Interviewer: The target is a winged helix-turn-helix transcriptional regulator from Archaea, with this sequence: MKVEDFETAFERILGMRESSLKVLVYILVRGGRVTPKEIVDETGLSQNSVWKAVRRLEAAGVIRSVERGSYEANYGFILALLLLKLQRIAKVVGEGGVGQE
The binder starts from this sequence: KEEQLEKLKKKVKNIKNPEDIEEAFDALLLFILELEEAVDEGDEPKKELKDFIKELKKLMVKLGKFFIKSDGVSNKRNRNIIAKVLKEAEKNQ

This is the structural model for those sequences.
Amino acid sequence: MKVEDFETAFERILGMRESSLKVLVYILVRGGRVTPKEIVDETGLSQNSVWKAVRRLEAAGVIRSVERGSYEANYGFILALLLLKLQRIAKVVGEGGVGQE
Amino acid sequence: KEEQLEKLKKKVKNIKNPEDIEEAFDALLLFILELEEAVDEGDEPKKELKDFIKELKKLMVKLGKFFIKSDGVSNKRNRNIIAKVLKEAEKNQ
Repeated sequence: MKVEDFETAFERILGMRESSLKVLVYILVRGGRVTPKEIVDETGLSQNSVWKAVRRLEAAGVIRSVERGSYEANYGFILALLLLKLQRIAKVVGEGGVGQE
Repeated sequence: KEEQLEKLKKKVKNIKNPEDIEEAFDALLLFILELEEAVDEGDEPKKELKDFIKELKKLMVKLGKFFIKSDGVSNKRNRNIIAKVLKEAEKNQ
């Protein structure tokens, strides 16, 4: 996979719909293995929104199926995406230069 | 925020179990989002932003090396990309 593919996935995370971000944050804060049913019960999001979010997050690689119906965060992959985002921000800050402050 | 950053530094240094790792990730995610907002708004001095970025990068590299050696990354292709990203992050300092 190319670095550009990671950048695309990261932008999808930041630009994804509110439900997907809420679901991802829940999984990260909760930790461990979770089910879509638990996410519905704990977040109050609709069942349809949660299932759509889970499918999108899994397709992006930021969560993974552990067993049937159970998911966990792919922390290593998410960390790589965040590090790429951080490097992009660092470039913007550095390229913003003396003259743009 | 500096208090929260010091908590994260201690947490990464003393990772002992999966819950420590997950808490570190949550904090990193929030810091990255806050950093992006600060850069977009332009309110923070450039030096403070650069210093914050350097600290986050160091923490993320340490945590990423941990995950490469563990089973936190199951996809072989993703493991290779992560290793490349970490190596690149170390070079930029």
Everything said here about structures and effects is computed: a structure prediction model's interface score, not a laboratory assay, decides what counts as better or worse. The first round is Gly64Ile/Ala89Tyr, in the binder's third and fourth helices. Would this variant bind the target better or worse than the best design so far?

Designer: Neither; it is predicted to bind about the same. Gly64 barely touches the target's Leu79, while Ile64 packs against Leu79, Ala80 and Leu83. Ala89 rests on the target's Leu83, but Tyr89 gives that up and only brushes Gln87. Perhaps the gain and the loss offset each other. Neither mutation is kept.

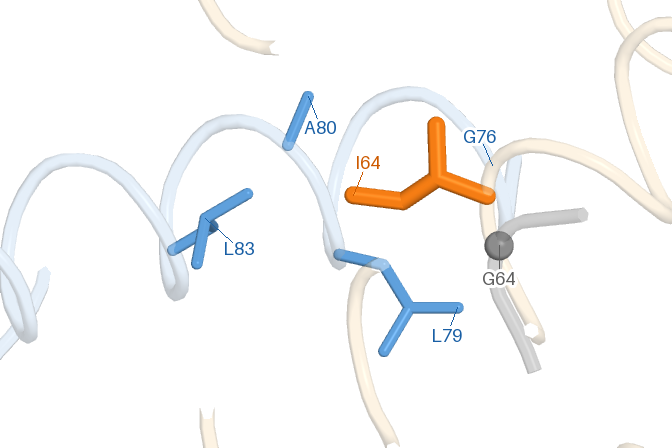
Gly64Ile beside the target's Gly76, Leu79, Ala80 and Leu83, with the old side chain in gray, the new one in orange and target residues in blue. The close-ups each come from a single predicted structure, whose polar contacts are dashed; the discussion ignores those that don't recur across predictions.

Interviewer: The next round is Leu35Tyr/Ile81Pro, one mutation in helix 2 and one in helix 4. How would you characterise its effect on binding?

Designer: Unfavourable, and by a large margin: predicted binding suffers badly. In the best design so far, Leu35 packs on the target's Ile89, and Ile81 on its Met1 and Phe6. The variant gets no reliable placement on the target, so its new contacts can't be read. Proline tends to disrupt helices, which may be part of the problem at 81, but the round doesn't separate it from the tyrosine. Both are dropped.

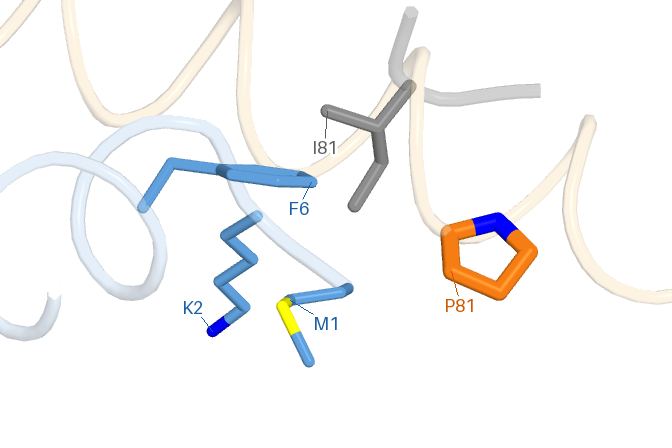
Ile81Pro, laid onto the earlier design's pose, near the target's Met1, Lys2 and Phe6.

Interviewer: Now Phe25Leu/Ala89Phe. Phe25 is in helix 2, and Ala89 is near the end of helix 4. Does the pair help or hurt?

Designer: It hurts, according to the prediction. Phe25 packs against the target's Tyr75, Ile78 and Leu79, and Ala89 against Leu83. With both changed, the model is unsure how the binder sits. Leucine is still greasy but lacks the aromatic ring, which may matter beside Tyr75. The larger side chain at 89 could equally be at fault. The starting design remains the best.

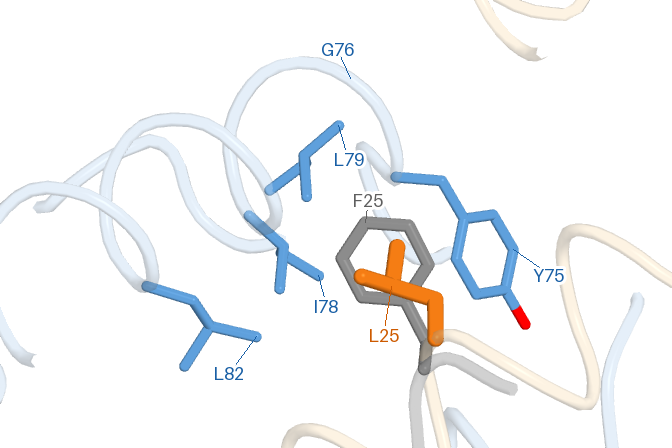
Phe25Leu near the target's Tyr75, Gly76, Ile78, Leu79 and Leu82.

Interviewer: Leu29Glu/Ile53Leu/Leu56Ile comes next, with one mutation in helix 2 and two in helix 3. Is complex formation favoured or disfavoured?

Designer: Strongly disfavoured, by prediction. Leu29 packs on the target's Leu82, Ile53 on Leu86, Ile89, Ala90 and Val93, and Leu56 on Leu86. No dependable pose survives the three changes. A charged glutamate facing Leu82 is a plausible cause, since the other two swaps only reshape greasy side chains, but nothing here isolates it. None of the three carries forward.

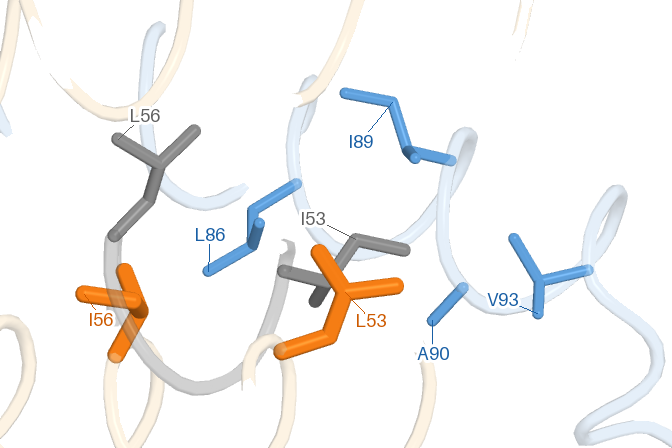
Ile53Leu and Leu56Ile near the target's Leu86, Ile89, Ala90 and Val93.

Interviewer: The following round is Glu22Lys/Phe67Tyr/Val73Arg, at the start of helix 2, late in helix 3 and in the loop after it. Any binding penalty?

Designer: None; it's a predicted bonus, and all three mutations carry forward. Glu22 hydrogen-bonds to the target's Tyr75 and packs on it. Lys22 still packs on Tyr75, adds Gly31, and its side chain hydrogen-bonds to the backbone of Leu28. Tyr67 loses Phe67's contact with Leu79 but keeps Tyr75 and Gly76, and gains hydrogen bonds to Arg64 and Asn74. Val73 packs on Gly76, whereas Arg73 forms a salt bridge with the target's Glu72, despite sitting close to the like-charged Arg33. The likely theme is that polar groups at this edge find partners, though credit can't be divided among the three.

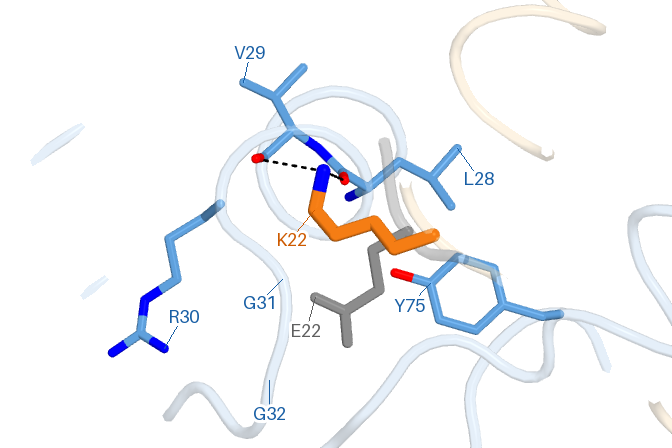
Glu22Lys near the target's Leu28, Val29, Arg30, Gly31, Gly32 and Tyr75.

Interviewer: On that new background, the round is Gly42Val/Leu49Arg/Ile81Val. Would it bind better or worse than the best design so far?

Designer: Far worse, the model predicts. Gly42, in the loop between helices 2 and 3, hardly meets the target's Glu101. Leu49 packs on Val93, and Ile81 now packs on Phe77. The variant's placement is too uncertain to show what replaces those contacts. Putting arginine's charge against greasy Val93 is a reasonable suspect, but only a suspect. All three are set aside.

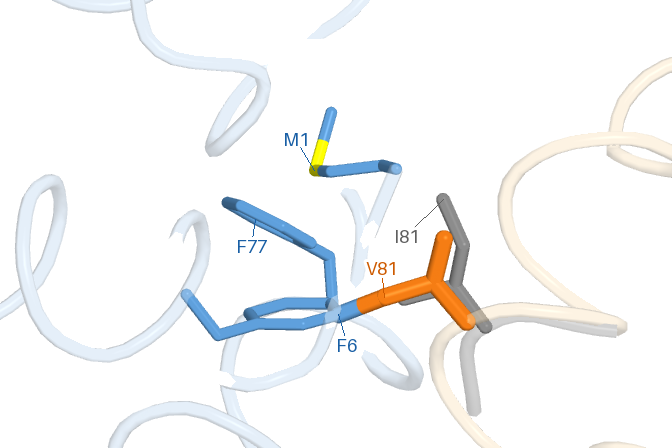
Ile81Val near the target's Met1, Phe6 and Phe77.

Interviewer: Then Ile21Asp/Leu35Phe/Ile53Met. How does that affect binding?

Designer: Unfavourably, with a large predicted loss. Ile21 packs on the target's Tyr75, Leu35 on Ile89, and Ile53 on Leu86, Ala90 and Val93. The variant's pose is unreliable, so the new contacts stay unknown. Aspartate swaps a greasy side chain for a charged one, which may cost the Tyr75 contact, while the other two mutations stay greasy but change shape. The best design so far is unchanged.

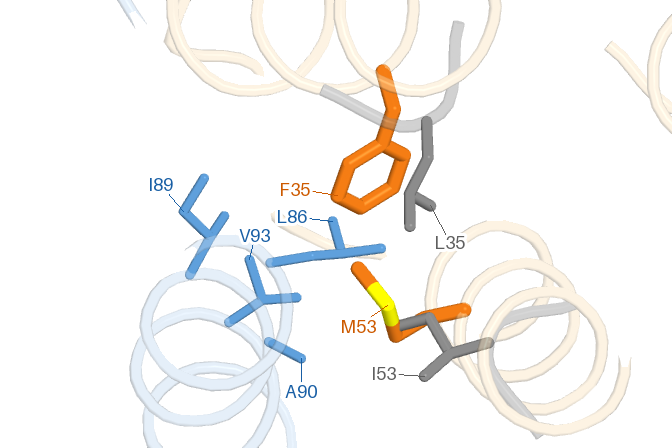
Ile53Met and Leu35Phe near the target's Leu86, Ile89, Ala90 and Val93.

Interviewer: Lys46Val/Glu88Leu/Asn92Ser is next, at the start of helix 3 and the far end of helix 4. Does it help or hurt?

Designer: It hurts, and the predicted drop is large. Lys46 packs on the target's Gly97, while Val46 only grazes Val93 and Gly97. Positions 88 and 92 have slight contact with Gln87 both before and after. Elsewhere, Ile21 loses Tyr75, and Lys22 loses its packing on Gly31 and Tyr75. Valine's shorter reach may explain the weaker contact at 46, but these contacts don't fully account for so big a drop. Nothing is kept.

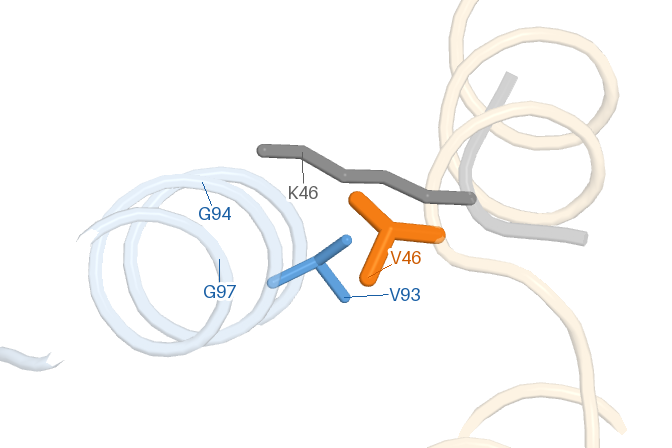
Lys46Val near the target's Val93, Gly94 and Gly97.

Interviewer: What about Lys22Arg/Met60Leu/Ala89Val? Is complex formation favoured or disfavoured?

Designer: Disfavoured, by prediction. Arg22 does well locally: its side chain hydrogen-bonds to the backbone of the target's Leu28 and Val29, and it packs on Val29 and Tyr75, though no longer on Gly31. Leu60 keeps Met60's contact with Leu83 and gains Leu86, but loses Leu79 and Leu82. Val89 makes only light contact with Leu83 and Gln87. Further off, Ile21 loses Tyr75, Ile32 loses Leu82, and Tyr67 loses its hydrogen bond to Arg64. Those losses probably outweigh the gains at 22. Lys22, Met60 and Ala89 stay.

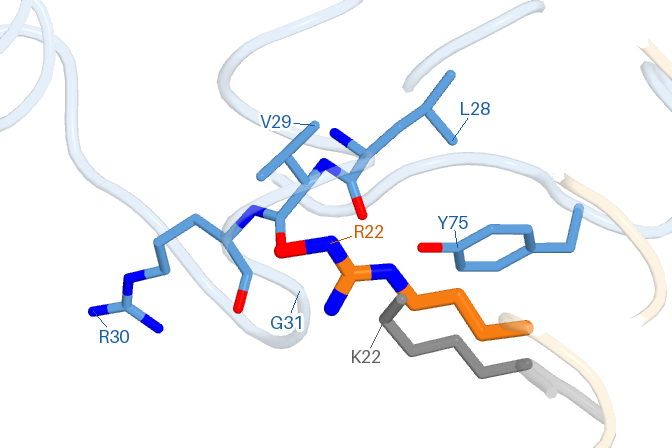
Lys22Arg near the target's Leu28, Val29, Arg30, Gly31 and Tyr75.

Interviewer: Next, Ile32Val/Leu63Tyr/Glu88Lys, spread over helices 2, 3 and 4. Any binding penalty?

Designer: Yes, a predicted penalty. Ile32 packs on the target's Leu82, but the smaller Val32 barely meets Ile13. Tyr63 still packs on Leu79, as Leu63 does, and residue 88 only grazes Gln87 either way. The whole pose shifts, and Arg73 loses its salt bridge with Glu72. Valine's smaller size may explain the lost contact at 32, but the shift can't be pinned on one mutation. All three are dropped.

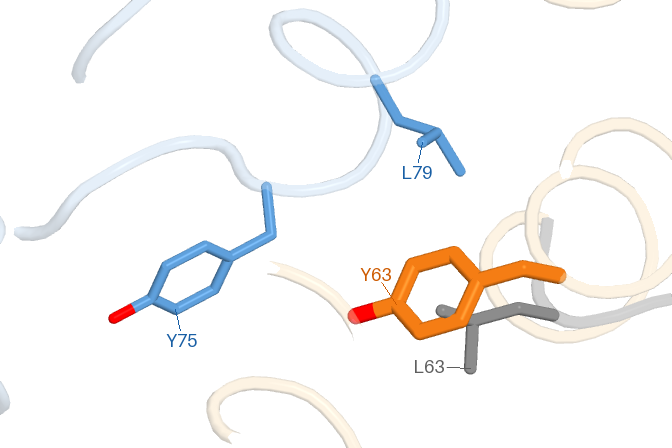
Leu63Tyr near the target's Tyr75 and Leu79.

Interviewer: Position 32 returns in Ile32Gln/Glu36Gln, both in helix 2. Would this variant bind better or worse?

Designer: Better, by prediction, and both glutamines carry forward. Gln32 keeps the packing on the target's Leu82, adds Ile13, and its side chain hydrogen-bonds to the backbone of Leu82. Glu36 has a salt bridge with Lys85, which Gln36 gives up for light contact with Arg12, Ile13 and Ile89. Leu33 gains Arg12, while Lys22 loses Gly31 and Phe25 loses Leu28. The likely benefit is that glutamine at 32 can both pack and hydrogen-bond. The salt bridge at 36 appears dispensable in this pairing.

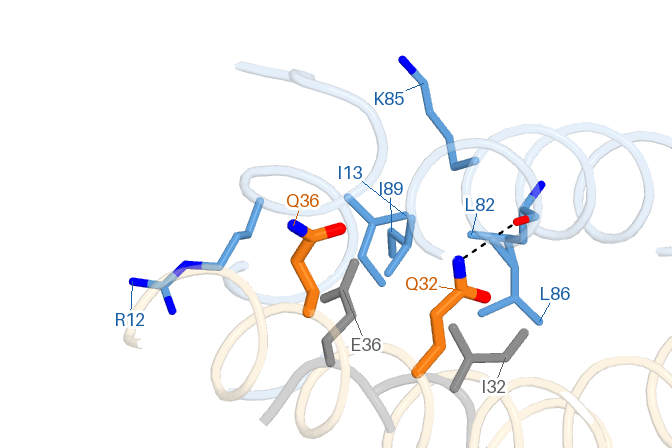
Ile32Gln and Glu36Gln near the target's Arg12, Ile13, Leu82, Lys85, Leu86 and Ile89.

Interviewer: From there, the round is Leu30Phe/Lys50Met/Leu56Ile. How would you characterise its effect?

Designer: Unfavourable, with predicted binding falling a long way. Leu30 packs on the target's Met1 and Asp5, Lys50 on Val93, and Leu56 on Leu86. After the changes the model can't place the binder with any certainty. Phenylalanine's extra bulk may be hard to fit at 30, but the other two mutations could contribute. The best design so far stands.

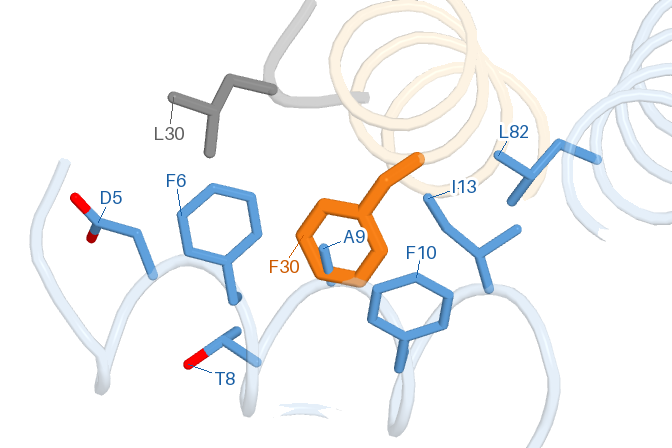
Leu30Phe, laid onto the earlier design's pose, near the target's Asp5, Phe6, Thr8, Ala9, Phe10, Ile13 and Leu82.

Interviewer: Phe25His/Leu33Val returns to the middle of helix 2. Does it help or hurt?

Designer: It hurts, the prediction says. Phe25 now packs on five target residues: Phe10, Tyr75, Ile78, Leu79 and Leu82. His25 keeps only Tyr75 and Ile78. Val33 holds on to Ala9 and gains Ile13, but loses Leu33's contacts with Thr8 and Arg12. Lys22 regains Gly31 and Met60 gains Leu86, evidently without making up the difference. Histidine is aromatic but more polar, which may suit this greasy pocket less well. Phe25 and Leu33 remain.

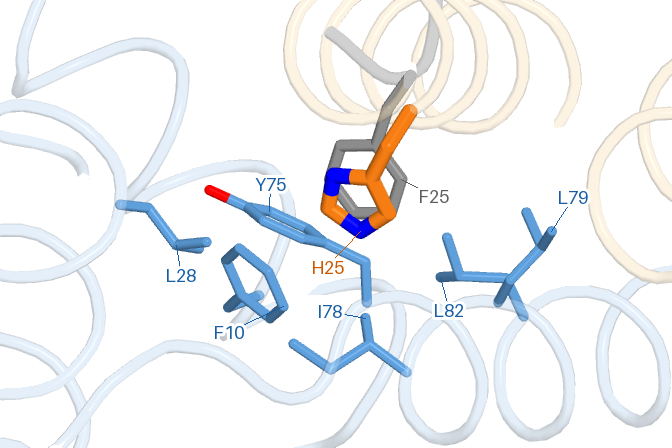
Phe25His near the target's Phe10, Leu28, Tyr75, Ile78, Leu79 and Leu82.

Interviewer: Now Val61Ile/Arg73Gly/Asn78Asp, in helix 3, the following loop and helix 4. Is complex formation favoured or disfavoured?

Designer: Heavily disfavoured, by prediction. Val61 barely meets the target's Leu83, and Asn78 has only light contact with Asn74 and Phe77. Arg73 does more: it has a salt bridge with Glu72, though it sits near the like charges of Arg33 and Arg64. The variant has no trustworthy pose. Glycine has no side chain to make that salt bridge, a likely part of the loss, but the three mutations can't be told apart. None is kept.

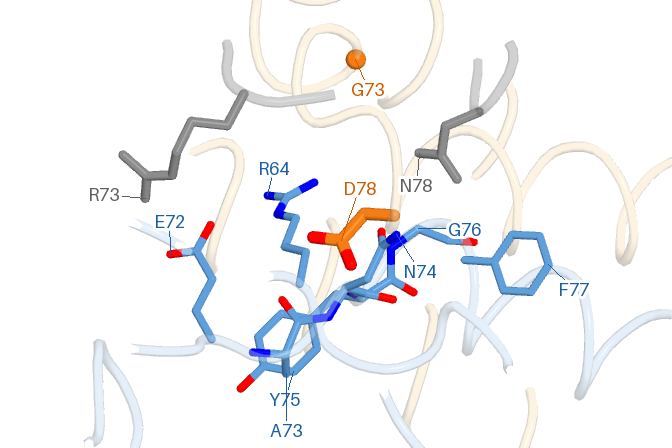
Arg73Gly and Asn78Asp, laid onto the earlier design's pose, near the target's Arg64, Glu72, Ala73, Asn74, Tyr75, Gly76 and Phe77.

Interviewer: Phe25Ser/Ala27Lys puts position 25 in play again. Any binding penalty?

Designer: Yes, a large one is predicted. Ser25 keeps no lasting hold on the target, so Phe25's contacts with Phe10, Tyr75, Ile78, Leu79 and Leu82 all go. Residue 27 only touches Met1 lightly, as alanine or as lysine. Met60 gains Leu86, and Arg73 is no longer close to Arg64. The likeliest reason is that serine is too small and polar to replace the phenylalanine, though Ala27Lys came with it. Both are rejected.

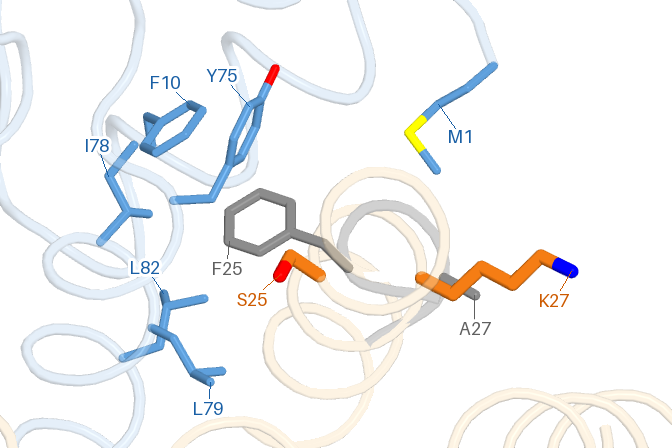
Phe25Ser and Ala27Lys near the target's Met1, Phe10, Tyr75, Ile78, Leu79 and Leu82.

Interviewer: Val39Ile/Ile53Leu comes next, in helices 2 and 3. Better or worse than the best design so far?

Designer: Much worse, by prediction. Val39 lightly touches the target's Ile89 and Val93, while Ile53 packs on Leu86, Ile89, Ala90 and Val93. The variant's pose can't be relied on. Both swaps keep the surface greasy, so a sensitivity to shape is possible, but the contacts don't settle it. Val39 and Ile53 stay.

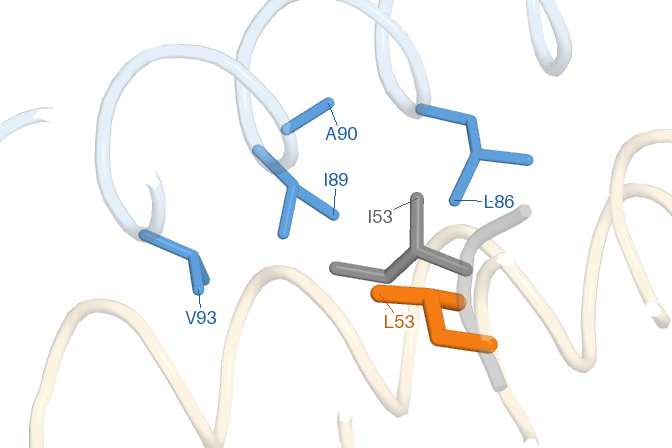
Ile53Leu, laid onto the earlier design's pose, near the target's Leu86, Ile89, Ala90 and Val93.

Interviewer: Asp26Phe/Gln36Leu places two greasy side chains on helix 2. What is the effect on binding?

Designer: Favourable: predicted binding improves, and both mutations carry forward. Asp26 packs on the target's Met1 and Phe6. Phe26 keeps Phe6 and adds Leu28 and Val29. Leu36 packs firmly on Arg12, Ile13 and Ile89, which Gln36 only skims. Lys22 also gains a side-chain hydrogen bond to the backbone of Val29, and Leu30 gains Phe6. Greasy side chains probably suit these largely greasy surroundings better, though the two mutations share the credit.

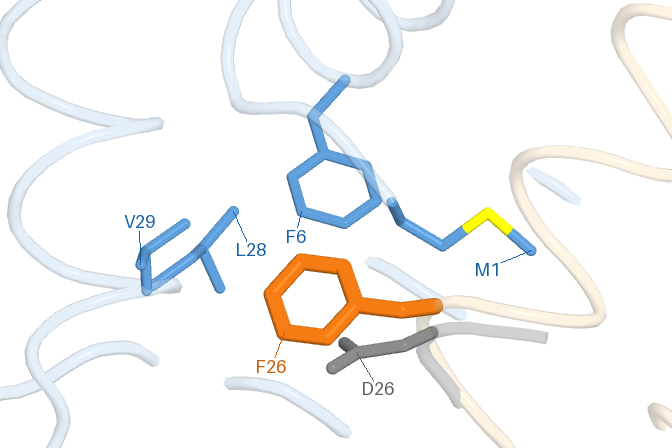
Asp26Phe near the target's Met1, Phe6, Leu28 and Val29.

Interviewer: The next round is Phe26Asp/Leu36Lys/Ser74Ala, the last of these in the loop before helix 4. Does it help or hurt?

Designer: It hurts, by prediction. Asp26 returns to Met1 and Phe6, losing Leu28 and Val29. Lys36 keeps Ile89 but loses Arg12 and Ile13. Residue 74 barely touches Arg64 either way. Val39 gains Ile89, but Lys22 loses its hydrogen bond to Val29's backbone, Leu30 loses Phe6, and Arg73 loses its packing on Glu72. Charged side chains again seem a poorer match at 26 and 36, although these two positions change together here as well. The mutations are not kept.

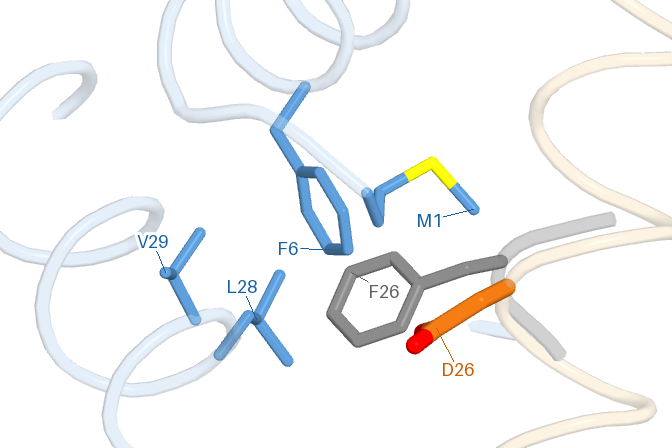
Phe26Asp near the target's Met1, Phe6, Leu28 and Val29.

Interviewer: Which design ends up as the overall best?

Designer: The one from the Asp26Phe/Gln36Leu round, predicted to be far better than the start. It differs from the starting design by Glu22Lys, Asp26Phe, Ile32Gln, Glu36Leu, Phe67Tyr and Val73Arg.
Its sequence is: KEEQLEKLKKKVKNIKNPEDIKEAFFALLLFQLELLEAVDEGDEPKKELKDFIKELKKLMVKLGKFYIKSDGRSNKRNRNIIAKVLKEAEKNQ

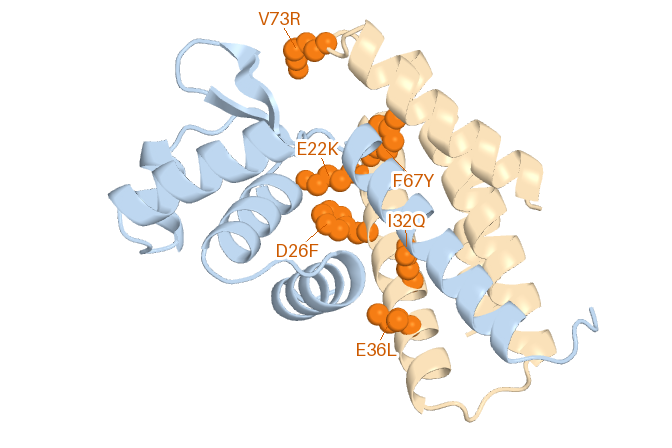
The whole final complex, with the target in pale blue, the binder in pale orange and the side chains that differ from the start as orange spheres.

Interviewer: So what does this target want from a binder?

Designer: The predictions favor a greasy helix 2 with a few well-placed polar groups. Phe25 is its anchor, in the pocket formed by the target's Phe10, Tyr75, Ile78, Leu79 and Leu82. Leucine, histidine and serine there all come out worse, each alongside another mutation. Positions 26 and 36 favor phenylalanine and leucine over charged side chains, though they are only ever tested together. At 32, glutamine appears in a favored pair and valine in a disfavored trio.

Helix 3 should stay greasy where it meets the target's Leu86, Ile89, Ala90 and Val93. Keep Ile53 and Leu56: even close greasy replacements appear only in rounds with large predicted losses. Leu35, on helix 2, follows the same pattern with tyrosine and phenylalanine. Avoid charge at 29 and 49, with the caution that neither was tested alone.

At the edge, polar side chains with partners look useful: Lys22 for the backbone around Leu28 and Val29, Tyr67 near Tyr75 and Gly76, and Arg73 for Glu72. In helix 4, keep Ile81 and avoid proline there. Ala89 can stay small, since nothing larger brings a predicted gain. Every round combines mutations, so these are preferences to test one at a time, not settled rules.